# Minibinder variants against a WD repeat protein

The target was WD repeat-containing protein 90-like isoform X2, from Hemicordylus capensis.

Target sequence: MASFLEWCLFQRGLHGQLYEFTASDEMPRTVAFHPSQQIFACGFDTGVVRTISLAASKLLEEHKQHHDSITGLIFSPDGNFMYSCCARGTLALYNCAVQKSHIVRVLANVVVQDADHGPDALSISADGHLLAFVGPSEYIVTLMDARSLDEAI

Starting binder: REKRRRPQGQLLGEAREKARAKAEDILNVEVLSVEFVRTSEDDDEYRYEFEVYIDLNGRPRVADVEVVFDKEDTDEVNAFIIDFLPNEPVR

All structures and binding outcomes described here were computed, and none was measured.

## The binder's C-terminal loop and helix end

Round 1 introduced L85->N and P86->R in the binder's C-terminal loop, and the variant ranked better than the start. L85 had rested against target R105, L107 and D150, whereas the polar asparagine kept only R105. Arginine exchanged proline's contact with target R105 for packing against H102 and V104 and a hydrogen bond to the I103 backbone. Its main chain, which has the amide hydrogen that proline lacks, also paired with target V104.

The binder shifted, so that its K22 bonded to target H67, while its D25 let go of target K100 and its I26 lost a backbone bond to target I103. Neither mutation could be credited alone, and both were carried forward in the parent, the best design so far.

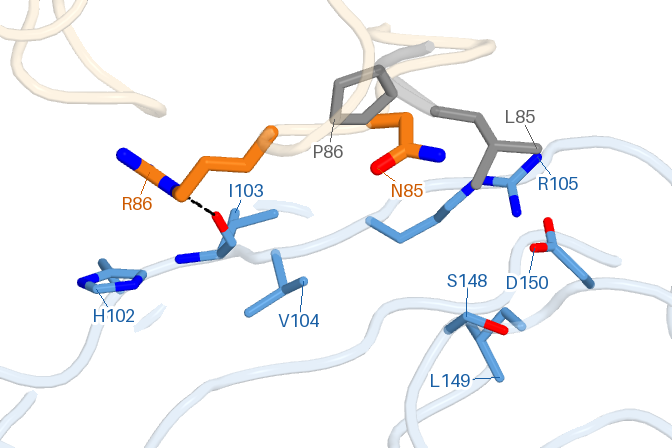
L85->N and P86->R near target H102 to R105 and D150, with old side chains in gray, new ones in orange and target residues in blue. Here and below, any dashes link polar atoms that lie close in one sampled model; the text goes by what most predictions agree on, which may be fewer bonds.

In round 2, L27->I and N28->Y, at the end of the binder's helix, were predicted to weaken binding. L27 had lain against target I103. In a shifted pose, isoleucine paired with that residue's backbone and touched target N95, H102 and V104, while tyrosine found no steady partner. Binder K22, I26 and F80 lost contacts with target H67, K64 and R88, respectively, which may have outweighed the gains. The parent stayed.

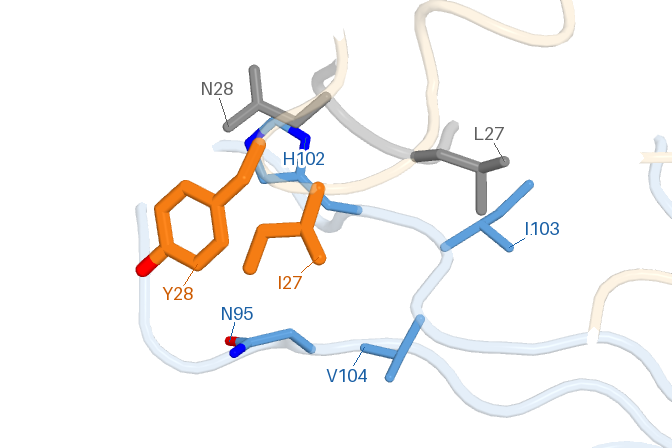
L27->I and N28->Y near target N95, H102, I103 and V104, with the old binder laid onto the new pose.

## Along the target's strand

Round 3 combined K22->L with F84->L and ranked far worse. The variant could not be placed reliably, leaving only the parent's contacts as a guide. Leucine could not supply the side-chain hydrogen bond from binder K22 to target H67, and it may have covered target I103 and V104 less well than the ring of F84. Both mutations were dropped.

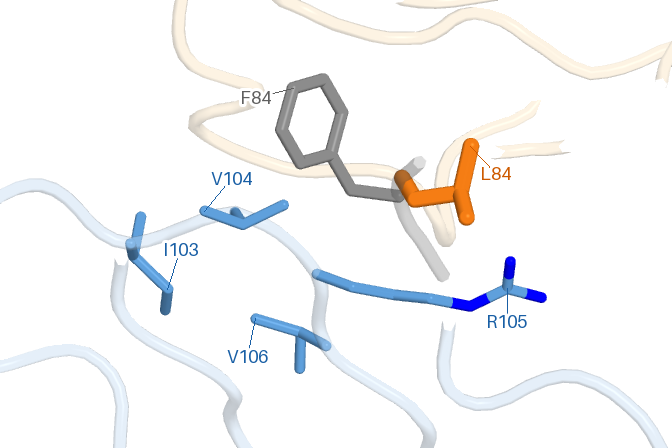
F84->L beside target I103, V104, R105 and V106.

E2->K and R86->P, in round 4, were predicted to impair binding. Binder position 2 had no steady contact before or after. Proline returned to target R105, giving up arginine's hold on H102, I103 and V104. The pose shifted, restoring the salt bridge from binder D25 to target K100 but breaking the bond from binder K22 to target H67. Position 86 seemed the likelier cause, although it was not tested alone, and the parent was retained.

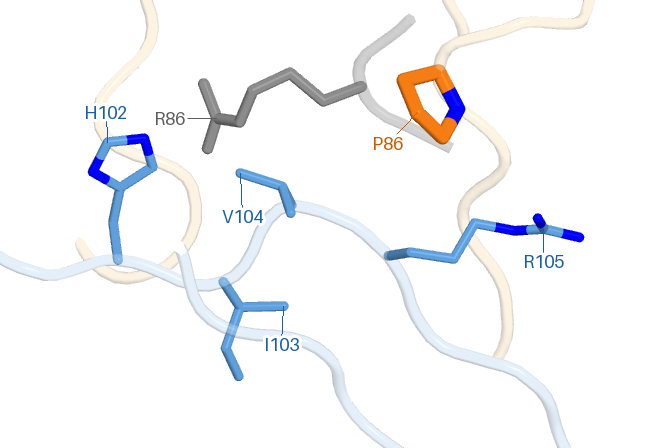
R86->P beside target H102, I103, V104 and R105.

Round 5 placed I82->V and D83->K in the binder's fourth strand; it ranked worse and was set aside. Valine preserved isoleucine's packing and backbone bond with target A108. D83 had grazed target R105, V106 and L107, while lysine grazed only V106. Replacing a negative charge with a positive one near target R105 may have been unfavorable, but such faint contacts did not settle the matter.

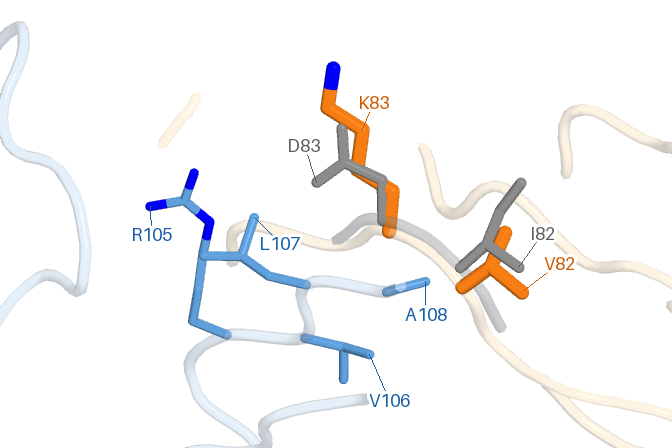
I82->V and D83->K beside target R105, V106, L107 and A108.

## The helix facing target K64, Q65 and K100

With K22->Y and R86->P, round 6 was predicted to strengthen binding. Where lysine had bonded to target H67, tyrosine formed hydrogen bonds to target Q65 and the K64 backbone. Proline again traded arginine's contacts for packing against target R105. Binder D25 regained its salt bridge and backbone bond to target K100, and binder I26 paired again with target I103, although losses included the backbone bond from binder I82 to target A108.

Since R86->P had also appeared in the poorer round 4, tyrosine was the more plausible source of the gain, perhaps because its rigid ring held a polar tip against the target loop. This variant became the parent.

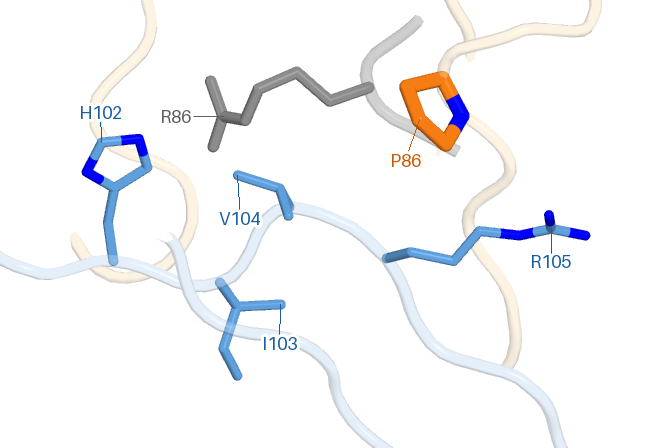
R86->P with target H102, I103, V104 and R105.

Round 7 tried Y22->Q and P86->N, which ranked far worse and were not kept. Asparagine left target R105 to pack against V104 and pair with its backbone. Glutamine, however, only brushed target H67, losing tyrosine's bonds to K64 and Q65, and binder D25 lost its backbone bond to target K100. The extra strand pairing apparently could not make up for a looser helix.

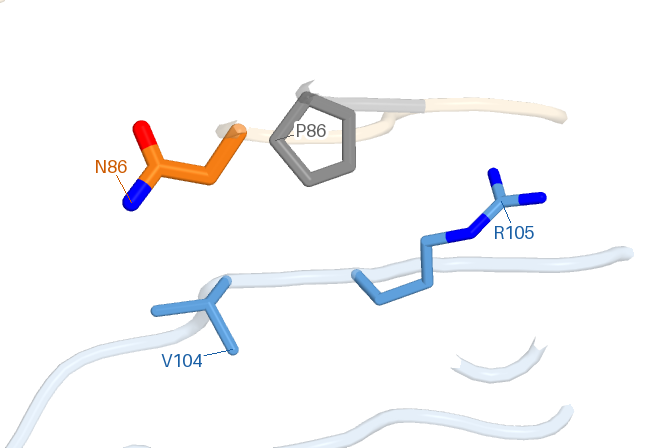
P86->N beside target V104 and R105.

Y22->K and D25->E followed in round 8 and were predicted to weaken binding greatly. Lysine scarcely reached target K64 and made none of tyrosine's hydrogen bonds. Glutamate kept aspartate's charge yet lost the salt bridge and backbone bond to target K100, suggesting that this pairing depended on side-chain length or helix placement as well as charge. The parent was unchanged.

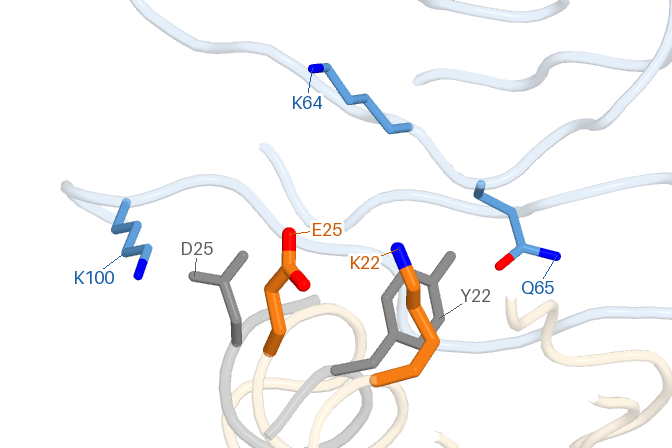
Y22->K and D25->E near target K64, Q65 and K100.

## The binder's fourth strand and its neighbors

Round 9, with L27->Y and N85->D, ranked far worse and was discarded. No dependable bound arrangement emerged. In the parent, binder L27 lay against target I103 and binder N85 against target R105. Tyrosine may have fitted poorly in leucine's place. Aspartate might have been expected to suit a neighboring arginine, but its own effect could not be separated.

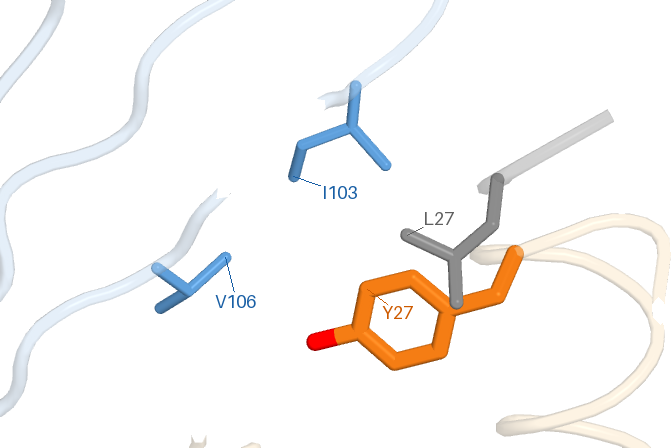
L27->Y near target I103 and V106.

In round 10, A79->T and D83->K were predicted to impair binding severely, and neither was kept. The binder's placement became uncertain. A79 had only skimmed target K64, and D83 target V106, L107 and A108, so the old contacts explained little. As in round 5, a lysine near target R105 was a possible liability.

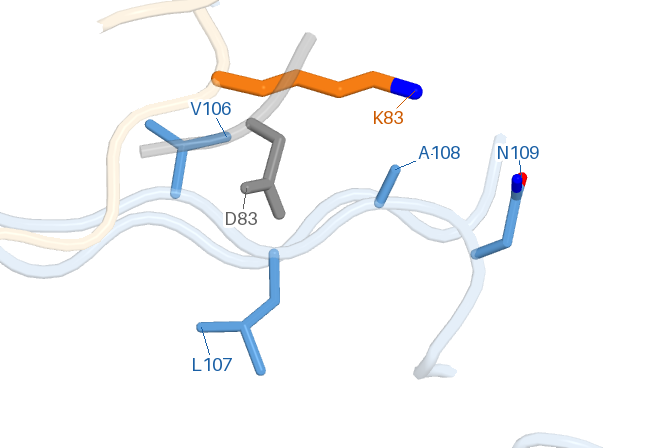
D83->K near target V106 to N109, with the variant laid onto the parent's pose.

Round 11 paired Y22->D with A79->Q and ranked far worse than the parent, which stayed. There was no trustworthy pose to inspect. Aspartate was probably too short to reproduce tyrosine's bonds to target K64 and Q65, while glutamine added bulk where alanine had made only glancing contact with K64.

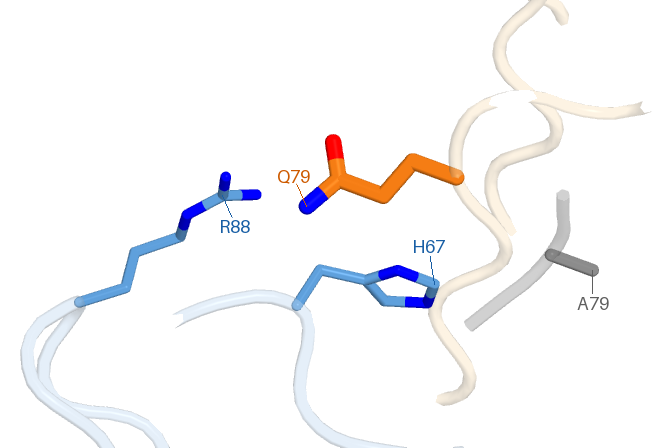
A79->Q near target H67 and R88, with the variant laid onto the parent's pose.

The mutations of round 12, I81->W and F84->D, were predicted to weaken binding sharply and were rejected. The model could not settle on a complex. Binder I81 and F84 had covered target V106 and V104, respectively, while their backbones bonded to target Q65 and V106. Tryptophan may have crowded this nonpolar patch, and aspartate would have brought a charge to it in place of an aromatic ring.

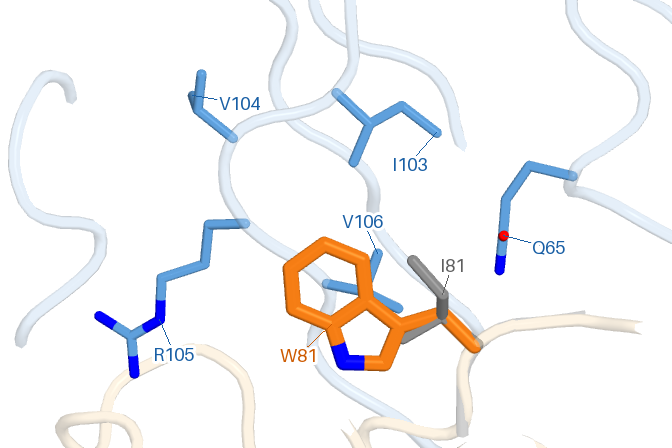
I81->W near target Q65 and I103 to V106, with the variant laid onto the parent's pose.

Round 13 brought D25->S and I81->F, and ranked far worse. Again the bound position was unclear. Serine could not replace aspartate's salt bridge to target K100, and phenylalanine, like tryptophan, may have been too large for isoleucine's place on target V106. Neither mutation went forward.

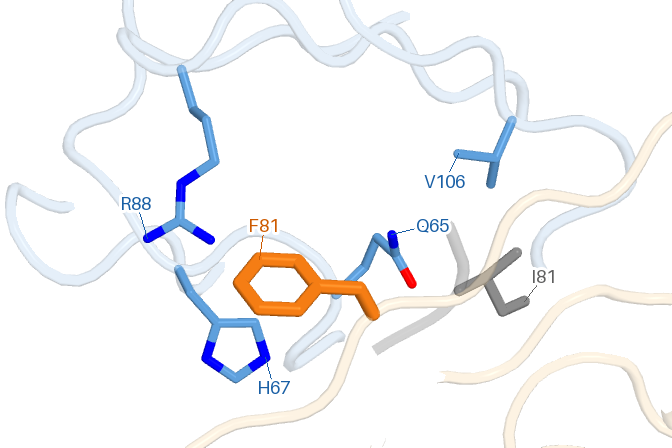
I81->F near target Q65, H67, R88 and V106, with the variant laid onto the parent's pose.

For round 14, A79->T and N85->W were predicted to impair binding heavily, leaving the parent in place. No reliable pose showed whether tryptophan could take over asparagine's contact with target R105. Every variant that enlarged binder A79, beside target K64, had fared badly, which hinted at limited room, though each also carried another mutation.

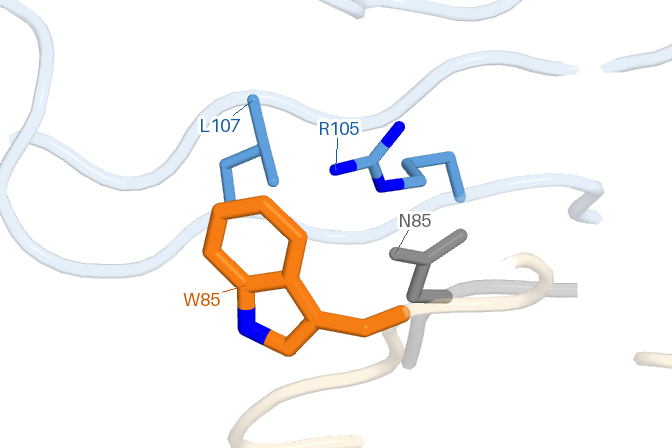
N85->W beside target R105 and L107.

## The helix and positions outside the contact surface

Round 15 made Y22->K and P89->A; the variant ranked far worse and was dropped. Lysine kept a hydrogen bond to the target K64 backbone but lost the one to Q65. Binder position 89 had no steady contact in either form. New contacts from binder I81 to target Q65 and binder F84 to target R105 did not compensate, so the loss of tyrosine was the likeliest explanation.

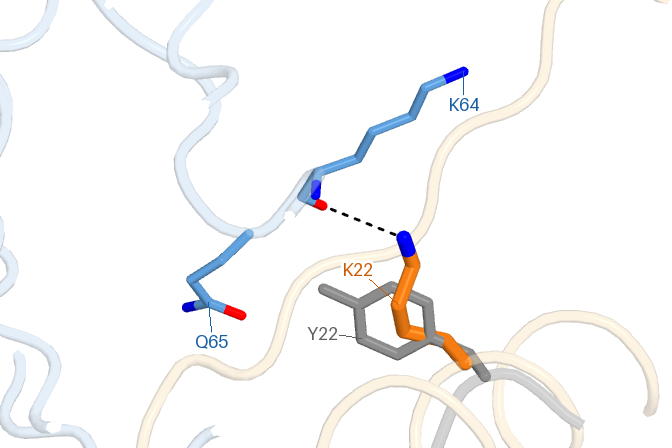
Y22->K beside target K64 and Q65.

In round 16, I26->G and R47->Y were predicted to improve binding, and both were carried forward. Glycine gave up isoleucine's packing against target Q65 and I103 but preserved the backbone bond to I103. Binder position 47 had no steady target contact before or after, so the contacts did not explain the gain. Glycine may have eased the backbone geometry near the helix end. Alternatively, tyrosine may have relieved repulsion, since binder R47 had been close to target R88 in the starting design.

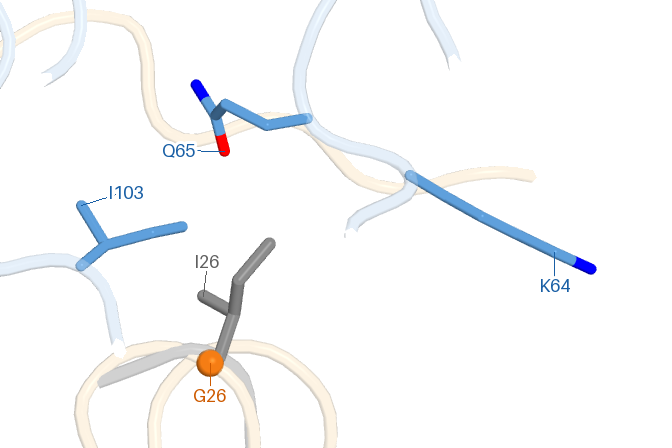
I26->G near target K64, Q65 and I103.

## The interface as a whole

The round 16 variant was the best overall and ranked far better than the start, with a confidently predicted interface. It carried K22->Y, I26->G, R47->Y and L85->N.

Final binder: REKRRRPQGQLLGEAREKARAYAEDGLNVEVLSVEFVRTSEDDDEYYYEFEVYIDLNGRPRVADVEVVFDKEDTDEVNAFIIDFNPNEPVR

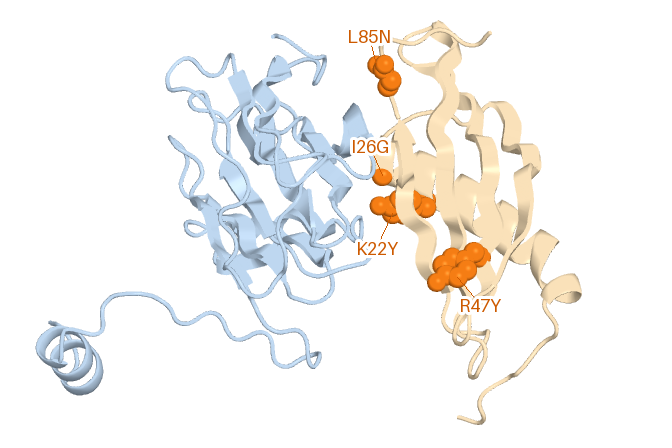
The whole final complex, with the target in pale blue, the binder in pale orange and side chains that differ from the start as orange spheres.

The predictions favored a binder that engaged both the target's K64 to H67 loop and its H102 to L107 strand. On the binder's helix, that meant Y22 hydrogen bonding to target K64 and Q65, a short acidic D25 facing target K100, and the G26 backbone and nonpolar L27 meeting target I103, with binder N28 against target H102. On the fourth strand, it meant aromatic F80 over target Q65 to H67, aliphatic I81 on target V106 and aromatic F84 on target V104, supported by backbone hydrogen bonds. Compact N85 and P86 in the following loop rested against target R105.

The predictions disfavored replacing binder Y22, D25, L27 or F84, enlarging A79, putting an aromatic ring at 81, placing lysine at 83, and using aspartate or tryptophan at 85. Because the mutations came in pairs, each of these preferences remained an inference, and keeping Y22 had the most consistent support.